# Binder Design Against an Amidase Domain-Containing Protein

Q: What stands out on this target?

A: A single loop arginine, which offers the binder a positive charge to pair with. The target is an amidase domain-containing protein, and the binder is an antibody Fv with a heavy chain (HC) and a light chain (LC). Everything said here about structure or outcome is computed, and none of it has been measured.

Target sequence: MRYERRQDAAYRAGQLAVTNLQAALALAGLVLPSLSNDGPVGCRGLVRLGGCSTDLANRLAEVIAAGAHALQDR

Starting binder: VH: QVQLVQSGAEVKKPGASVKVSCKASGYTFTEFFMHWVRQAPGQGLEWMGNIDPEDGDTNYAEKFKNRVTMTRDTSISTAYMELSRLRSDDTAVYYCARESYYSLLGYWGQGTLVTVSS VL: DIVMTQSPLSLPVTPGEPASISCRSSQNLRYKDVPDLLEWYLQKPGQSPQLLIYKASNRASGVPDRFSGSGSGTDFTLKISRVEAEDVGVYYCFQNRHSPPTFGQGTKVEIK

Here is the predicted structure of the unmutated complex.
Amino acid sequence: MRYERRQDAAYRAGQLAVTNLQAALALAGLVLPSLSNDGPVGCRGLVRLGGCSTDLANRLAEVIAAGAHALQDR
Amino acid sequence: QVQLVQSGAEVKKPGASVKVSCKASGYTFTEFFMHWVRQAPGQGLEWMGNIDPEDGDTNYAEKFKNRVTMTRDTSISTAYMELSRLRSDDTAVYYCARESYYSLLGYWGQGTLVTVSS
Amino acid sequence: DIVMTQSPLSLPVTPGEPASISCRSSQNLRYKDVPDLLEWYLQKPGQSPQLLIYKASNRASGVPDRFSGSGSGTDFTLKISRVEAEDVGVYYCFQNRHSPPTFGQGTKVEIK
Repeated sequence: MRYERRQDAAYRAGQLAVTNLQAALALAGLVLPSLSNDGPVGCRGLVRLGGCSTDLANRLAEVIAAGAHALQDR
Repeated sequence: QVQLVQSGAEVKKPGASVKVSCKASGYTFTEFFMHWVRQAPGQGLEWMGNIDPEDGDTNYAEKFKNRVTMTRDTSISTAYMELSRLRSDDTAVYYCARESYYSLLGYWGQGTLVTVSS
Repeated sequence: DIVMTQSPLSLPVTPGEPASISCRSSQNLRYKDVPDLLEWYLQKPGQSPQLLIYKASNRASGVPDRFSGSGSGTDFTLKISRVEAEDVGVYYCFQNRHSPPTFGQGTKVEIK
């Protein structure tokens, strides 16, 4: 029962993480085509980001770097 | 490289306790659950429980719940399994095993033989 | 506890021939939209067990493609398309859907 409750919580955390990441990527006009909730693994969550084009990876890097710089300037 | 190195073989009398150690290297110790599995001589594998090394939280198989304690020391990347009130049918090889990304028992220690005899 | 029943318990094989091991679970191993939470392990003589298959049919890293897992619900199969001498040992199925996670009894594969 405790194990199964933790298994369920891990699954839900993965679903939320996928949803949050999809929404954030959409703000930048990006889609990770292989993004999926691959958990639970026992009591642990797992999200697969998957493969993507080199162009998409570079655009993602630019967005992350810009966001990181913005946080430093606050 | 992931390595799990366990403490050496032990001989115990009925009623005693044993504490087996499992020292991890080659990865971030707190990132993956550690599991404990035993194997009596000539017998199959039996899951005993696990520990989340991040916060020390545990899940125990009901069979062992009142006799087993799993702990860890994150400063030396080491997990421990202690089994108390030993009896002769606790004679087994005890393994630690780390989760992989997709599975519970992806990487295994070398095993620790615990012999319980009067 | 969930009982995992393997057959056969002993499997003598000729190198180059296929082998098949059955595993039956006393309860369904499906978890929501995730593939069945069933794993296969091999313990070679004198060694610790090693992971072969996770989520019923996915090969672990480094596992040769002659190993395949299949099945769903309560019935699962591990197949070796062409047995090699290095494949001898005891094969265990393992479920992690229900608490406690449990192993099958093991199937000893050995060369005739």

Residues are numbered sequentially along each chain shown.

Q: Where does the starting design sit?

A: The arginine is target R44, and HC E99 forms a salt bridge with it. Nearby, HC L104 packs on target V41 and G42. On the target's helical face, HC D57 forms salt bridges with R2 and R6, while LC Y31 packs on Q7, Y11 and P40. This design is the first parent.

## HC Y101D + LC P35N + LC H98K

Q: HC Y101, in CDR-H3, hydrogen-bonds to target R44 through its backbone. LC P35, in CDR-L1, has no steady contact, and LC H98, in CDR-L3, only grazes E4. Can you tell me whether the three substitutions improve or worsen predicted binding to the target?

A: Neither; the trial looks neutral, and the parent stays. HC D101 keeps only light touches on V41, R44 and L46. LC N35 and LC K98 also make slight contacts, near D38 and near Y3 and E4. LC R97 gains a backbone hydrogen bond to Q7 as LC D33 loses one to Y11, so gains and losses may roughly cancel.

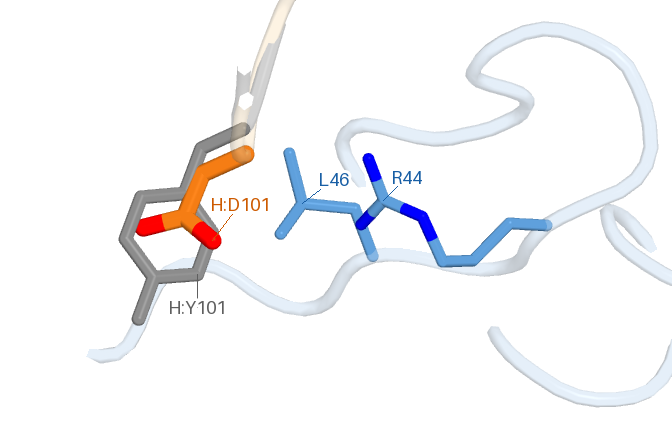
HC Y101D near target R44 and L46, with the old side chain in gray, the new one in orange and the target's residues in blue. Each close-up shows one of several predicted models, with close polar atoms joined by dashes; the text goes by what most predictions agree on, which may be fewer bonds.

## HC S100R + HC S103P + LC K32Y

Q: HC S100, in CDR-H3, makes a backbone hydrogen bond to target R44, and its neighbor HC S103 lightly touches V41. LC K32, in CDR-L1, packs on Y11. Do these substitutions make the design a weaker predicted binder of the target?

A: Yes, a far weaker one by prediction, and the parent stays. The model cannot place the altered binder reliably, so there are no new contacts to read. HC R100 would bring a positive charge toward the target's own R44, which may be unfavorable, but the three changes are not separated.

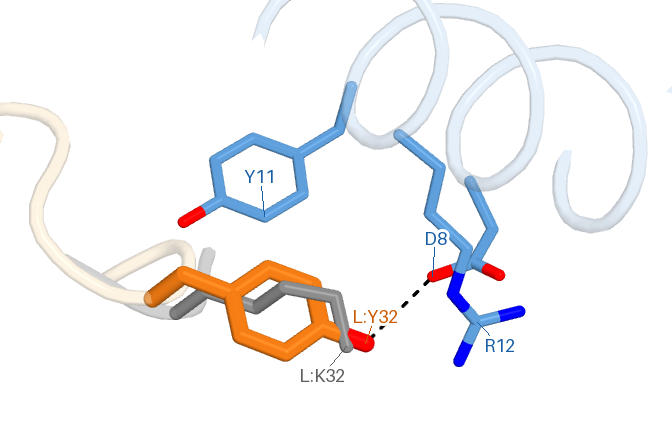
LC K32Y, with target D8, Y11 and R12.

## LC L37F + LC H98K

Q: LC L37, in CDR-L1, lightly touches target Q7 and P40, and LC H98 grazes E4. I would like to ask, if you don't mind, whether this pair is bad news for the binder's predicted binding.

A: Yes, it is bad news, and the parent stays. LC F37 does pack on P40, and LC K98 touches Y3 and E4 only lightly. Elsewhere, HC T58 loses its backbone hydrogen bond to R6, LC Y31 its packing on Q7, and LC P101 its packing on Y3. Those losses may outweigh the aromatic gain.

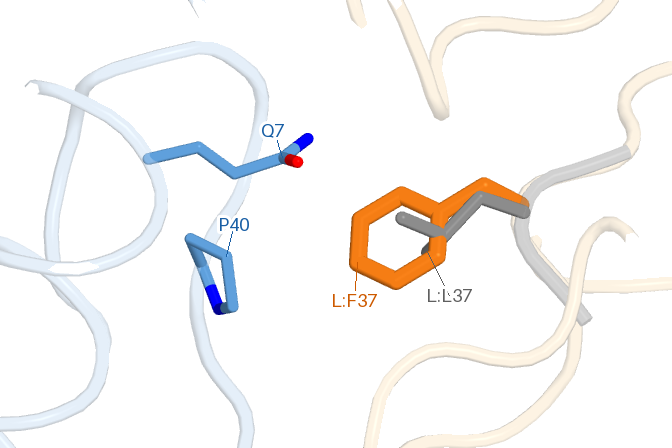
LC L37F, with target Q7 and P40.

## HC N59D + HC Y101V + LC L37W + LC P101Y

Q: HC N59, in CDR-H2, packs on target Y3 and R6 and hydrogen-bonds to R6. HC Y101 holds R44 through its backbone, LC L37 lightly touches Q7 and P40, and LC P101, in CDR-L3, packs on Y3. Does the set strengthen or weaken the predicted complex?

A: It weakens it, and the parent stays. LC W37 packs on G39, P40 and V41, LC Y101 still packs on Y3, and HC V101 keeps the backbone bond. HC D59, however, only grazes Y3. HC D52 gains a salt bridge with R6, but backbone hydrogen bonds from HC T58, LC N96 and LC S99 disappear. Added aromatic packing apparently does not make up for these losses.

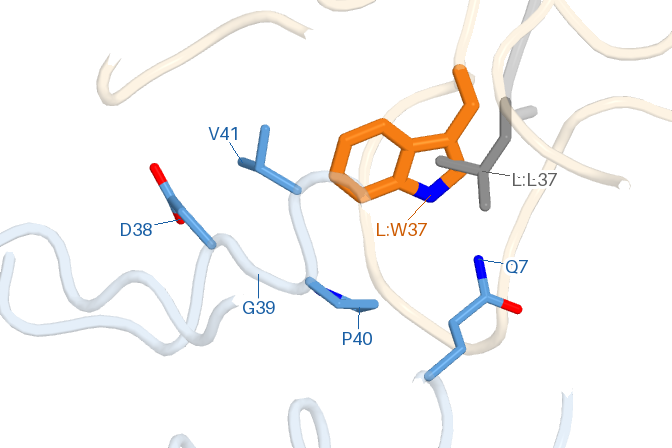
LC L37W, with target Q7, D38, G39, P40 and V41.

## HC S103T + LC N96Y

Q: HC S103 lightly touches target V41. LC N96, in CDR-L3, makes backbone hydrogen bonds to Y3 and Q7. Does this variant retain less predicted affinity for the target than the parent?

A: No, it is predicted to hold more, and both substitutions carry forward into a new parent. LC Y96 keeps the backbone bonds and adds packing on V41 and G42. HC T103 still makes only light contacts, now with V41 and R44, while HC Y101 gains packing on L46. The new aromatic surface at LC 96 is a plausible contributor, though the pair is not separated.

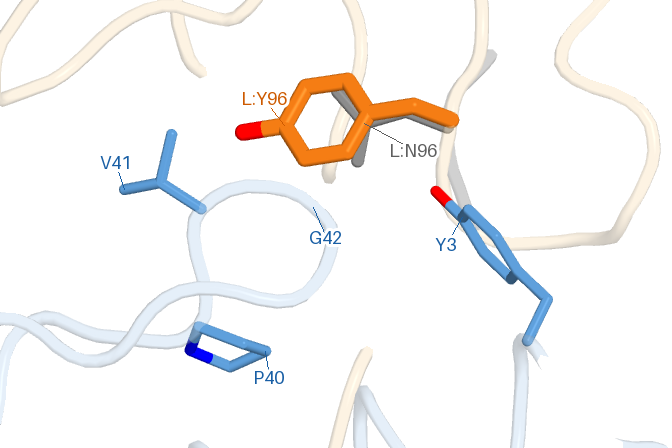
LC N96Y, with target Y3, P40, V41 and G42.

## HC Y102I + LC Y96D

Q: HC Y102, in CDR-H3, packs on target L46. LC Y96 has backbone hydrogen bonds to Y3 and Q7 and packs on V41 and G42. Can you tell me whether this pair improves or worsens predicted binding?

A: It worsens it by a wide margin, and the parent stays. HC I102 only brushes V41 and L46, and LC D96 keeps just the bond to Q7. HC T58, HC N59 and HC Y101 also lose contacts with R6 or R44. Both substitutions remove an aromatic ring, and the lost packing probably matters.

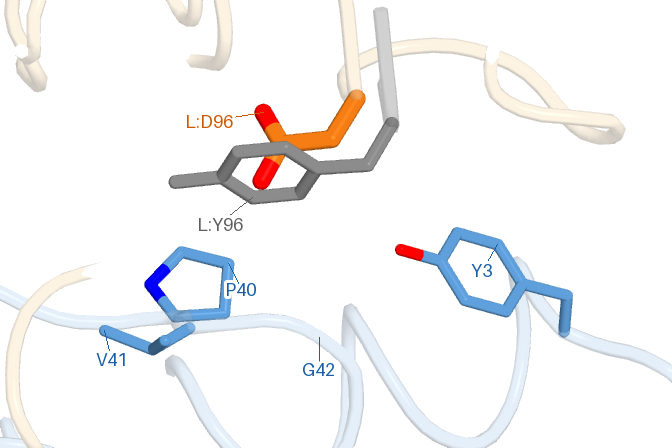
LC Y96D, with target Y3, P40, V41 and G42.

## LC Y31F + LC Y96F + LC P101G

Q: LC Y31, in CDR-L1, packs on target Q7, Y11 and P40 and hydrogen-bonds to D8. LC Y96 bonds to Y3 and Q7 through its backbone and packs on V41 and G42, and LC P101 packs on Y3. Does the trio make this a weaker predicted binder?

A: No, predicted binding is about unchanged, and the parent stays. LC F31 keeps its packing but has no hydroxyl for the bond to D8, while LC K32 gains a salt bridge there. LC F96 shifts its packing to Y3 and keeps the backbone bond to that residue alone, and LC G101 has no steady contact. HC N59 lets go of R6, but HC F33 and HC E99 gain packing on R44. The exchange may balance out.

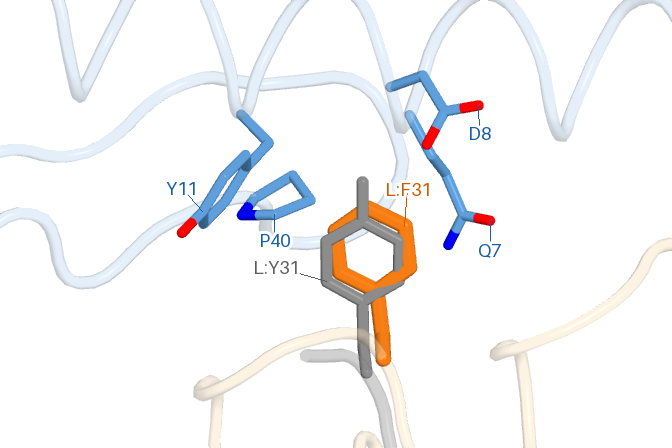
LC Y31F, with target Q7, D8, Y11 and P40.

## HC N59Y + HC Y102D + HC L104F + LC Y31K

Q: HC N59 packs on target Y3 and R6 and hydrogen-bonds to R6. HC Y102 packs on L46, HC L104 on V41, and LC Y31 on Q7, Y11 and P40, with a hydrogen bond to D8. Might I ask whether this set is bad news for predicted binding?

A: Yes, very bad news, and the parent stays. HC Y59 packs only on Y3, and HC F104 packs on G42 instead of V41. LC K31 gains a salt bridge with D8 but gives up the wider packing. HC D102 sits close to target D38, and that pairing of like charges is a likely penalty, though four changes share the result.

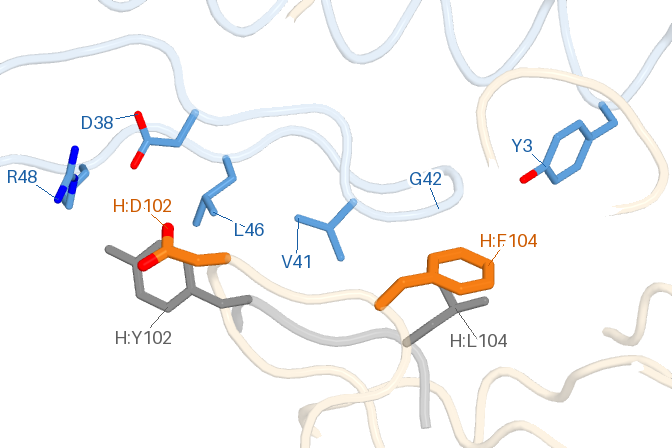
HC Y102D and HC L104F, with target Y3, D38, V41, G42, L46 and R48.

## HC Y101D + LC H98K + LC P101L

Q: HC Y101 now packs on target L46 as well as bonding to R44 through its backbone. LC H98 lightly touches Y3 and E4, and LC P101 packs on Y3. Does this trio strengthen or weaken the predicted complex?

A: It strengthens it, and all three substitutions carry forward into a new parent. HC D101 keeps the backbone bond but not the packing, LC K98 packs on E4, and LC L101 still packs on Y3. HC F32 and HC F33 gain packing on R44, and HC Y102 a hydrogen bond to D38. A positive lysine beside the acidic E4 is favorable chemistry, but the gain cannot be assigned to it alone.

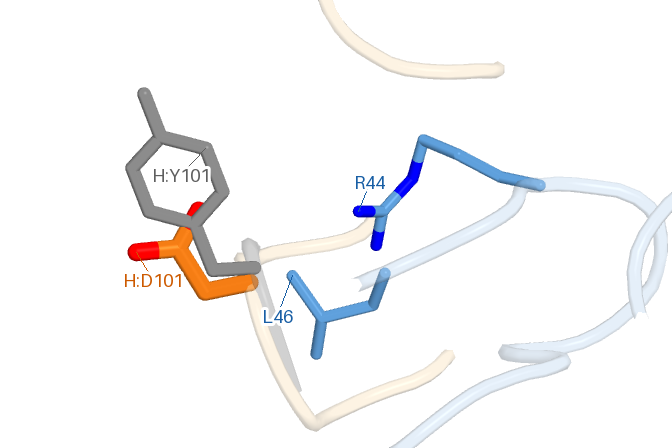
HC Y101D in this parent, with target R44 and L46.

## HC F33M + LC V34G + LC P35N + LC L37F

Q: HC F33, in CDR-H1, packs on target C43 and R44. In CDR-L1, LC V34 lightly touches Y11, G39 and P40, LC P35 has no steady contact, and LC L37 grazes Q7. Does this variant retain less predicted affinity than the parent?

A: No, it is predicted to hold more, and all four substitutions carry forward into a new parent. HC M33 only grazes C43, and LC G34 and LC N35 make no steady contact. LC F37 packs on Q7 and P40, HC L104 gains packing on G42, and LC K32 forms a salt bridge with D8. The larger aromatic at LC 37 may help in this setting, but it is also part of a losing pair above, so the credit stays open.

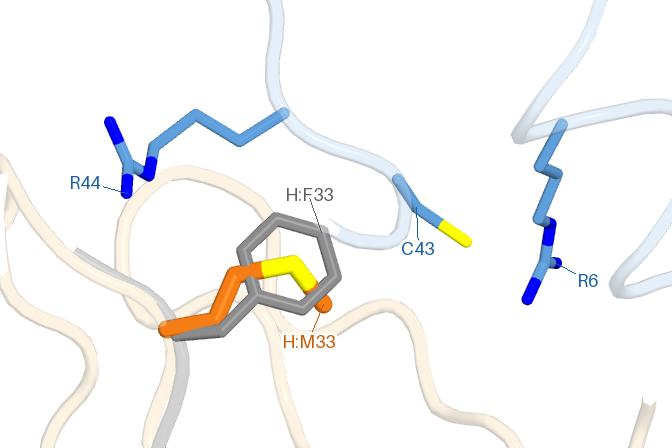
HC F33M, with target R6, C43 and R44.

## HC L104D + LC S99K

Q: HC L104, in CDR-H3, packs on target V41 and G42. LC S99, in CDR-L3, packs on Y3 and makes a backbone hydrogen bond to E4. Can you tell me whether this pair improves or worsens predicted binding?

A: It worsens it greatly, and the parent stays. HC D104 hydrogen-bonds to the backbone of G42 but no longer packs on V41. LC K99 keeps Y3 but loses the backbone bond to E4, and HC Y102 loses D38. Replacing a greasy side chain with a charged one beside V41 is a likely cost.

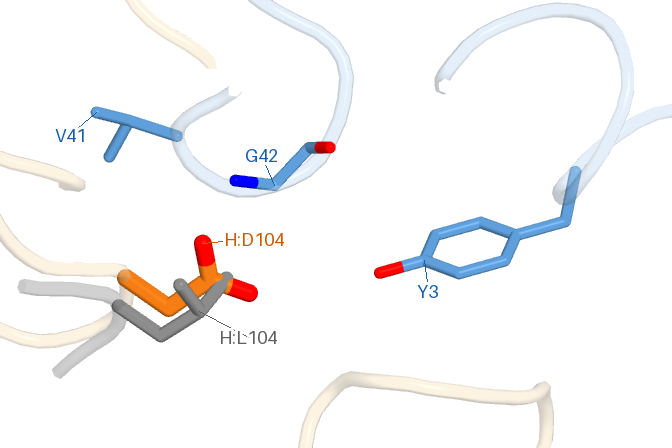
HC L104D, with target Y3, V41 and G42.

## HC S100D + LC Y96F

Q: HC S100 bonds to target R44 through its backbone. LC Y96 does the same with Y3 and Q7, and its ring packs on G42. Does this pair make a weaker predicted binder?

A: No, predicted binding is about the same, and the parent stays. Every one of those contacts remains. The backbone bonds do not come from the side chains, and phenylalanine keeps the aromatic ring, which probably explains the tolerance.

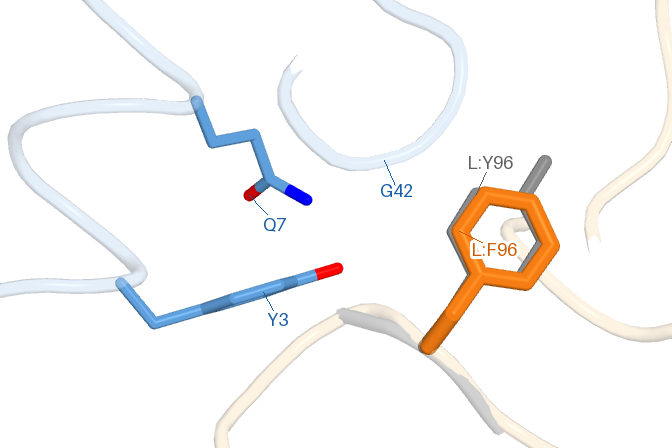
LC Y96F, with target Y3, Q7 and G42.

## HC S100N + LC F37Y + LC S99I

Q: HC S100 bonds to target R44 through its backbone, LC F37 packs on Q7 and P40, and LC S99 packs on Y3 with a backbone bond to E4. Would you say this trio is bad news for predicted binding?

A: Yes, very bad news, and the parent stays. HC N100 keeps its bond. LC Y37 hydrogen-bonds to the backbone of P40 but loses Q7, and LC I99 keeps only Y3. HC Y102 loses D38 and HC L104 loses G42, despite new polar contacts from HC D52, LC N35 and LC K55. The contacts do not fully explain so large a drop.

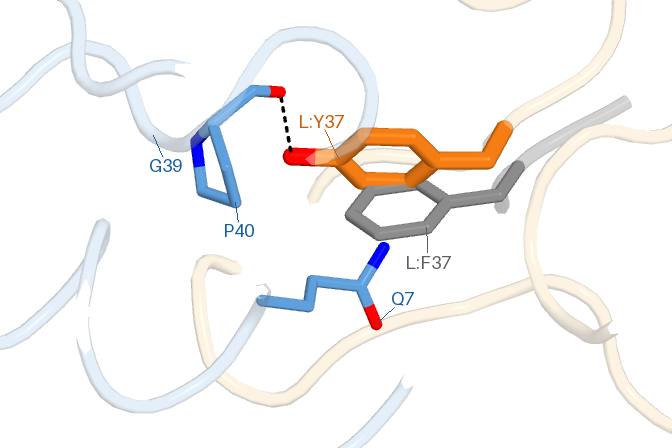
LC F37Y, with target Q7, G39 and P40.

## HC T58H + HC S100D

Q: HC T58, in CDR-H2, makes a backbone hydrogen bond to target R6, and HC S100 makes one to R44. Does this pair strengthen or weaken the predicted complex?

A: It does neither, and the parent stays. Both bonds persist, as might be expected of contacts made by the backbone.

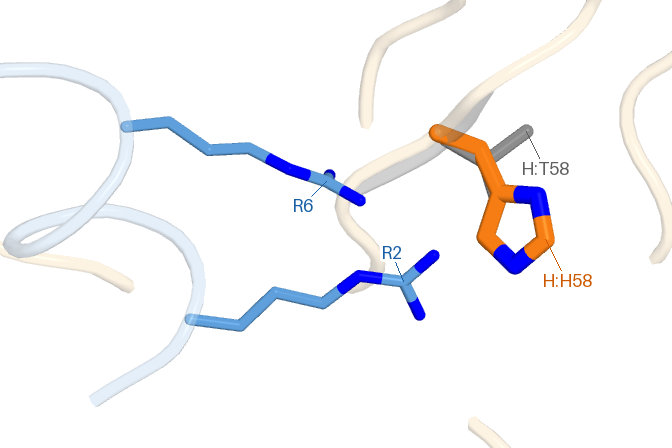
HC T58H, with target R2 and R6.

## HC E31W + HC N59W

Q: HC E31, in CDR-H1, grazes target R44, and HC N59 packs on R6 and hydrogen-bonds to it. Does this variant retain less predicted affinity than the parent?

A: No, it is predicted to retain about the same, and the parent stays. HC W31 still only grazes R44. HC W59 packs broadly on R2, Y3, R6 and C43 but gives up the hydrogen bond, and LC S99 loses its backbone bond to E4. Wider aromatic packing may simply offset the lost polar contacts.

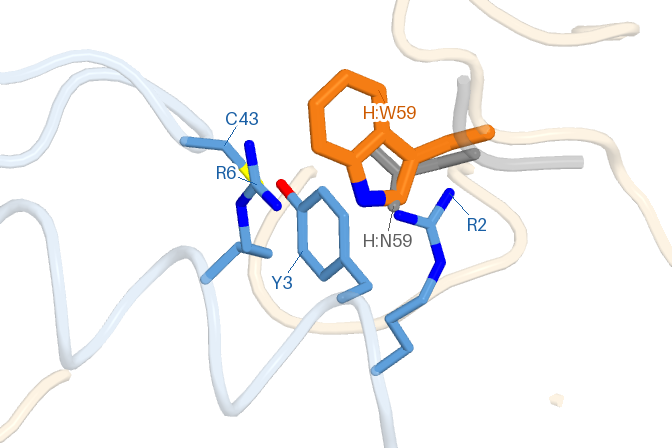
HC N59W, with target R2, Y3, R6 and C43.

## LC K98H + LC S99T

Q: LC K98 packs on target E4. LC S99 packs on Y3 and makes a backbone hydrogen bond to E4. Can you tell me whether this pair improves or worsens predicted binding?

A: Neither; it looks neutral, and the parent stays. LC H98 hydrogen-bonds to E4, while LC T99 keeps Y3 but loses its backbone bond. One polar contact with E4 may stand in for the other.

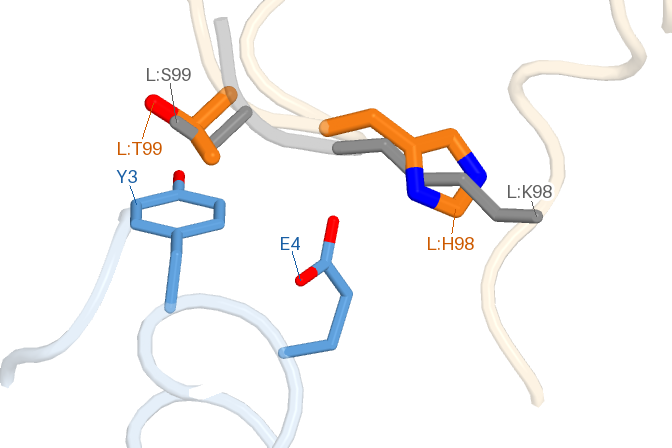
LC S99T and LC K98H, with target Y3 and E4.

## The Overall Best Design

Q: Which design finishes as the best?

A: The parent created by HC F33M + LC V34G + LC P35N + LC L37F, which also carries the substitutions from the two earlier gains. It is predicted to be far better than the starting design.

Final binder: VH: QVQLVQSGAEVKKPGASVKVSCKASGYTFTEFMMHWVRQAPGQGLEWMGNIDPEDGDTNYAEKFKNRVTMTRDTSISTAYMELSRLRSDDTAVYYCARESDYTLLGYWGQGTLVTVSS VL: DIVMTQSPLSLPVTPGEPASISCRSSQNLRYKDGNDFLEWYLQKPGQSPQLLIYKASNRASGVPDRFSGSGSGTDFTLKISRVEAEDVGVYYCFQYRKSPLTFGQGTKVEIK

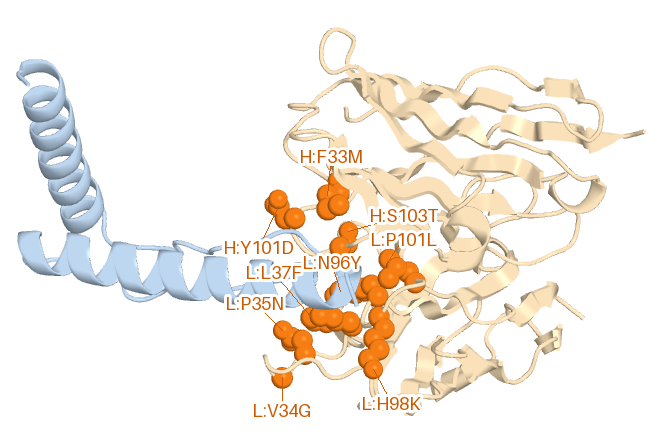
The whole final complex, with the target in pale blue, the binder in pale orange and the side chains that differ from the start as orange spheres.

## What This Target Wants from a Binder

Q: Which heavy-chain positions carry the interface?

A: The predictions favor acids facing the target's arginines: HC E99 toward R44 and HC D57 toward R2 and R6, both present throughout. They also favor tyrosine at HC 102 and leucine at HC 104, since every replacement tried there falls in a much weaker combination. HC 58 and HC 100 work through their backbones. Histidine at 58 and aspartate at 100 are tolerated, but arginine or asparagine at 100 appears only in much weaker sets.

Q: And the light chain?

A: The predictions favor an aromatic at LC 31 and LC 96, where phenylalanine is tolerated in place of tyrosine, while lysine at 31 and aspartate at 96 belong to much weaker sets. Lysine suits LC 32, near D8. Lysine or histidine fits LC 98, beside E4, and serine or threonine fits LC 99. The best design has phenylalanine at LC 37 and leucine at LC 101, with less certainty about each one's own share.

Q: What should be avoided?

A: The predictions advise against an acid near D38 or in place of packing on V41 and G42, and against assuming that a bigger ring always helps. Most substitutions are tried together, so these remain leads to test one at a time.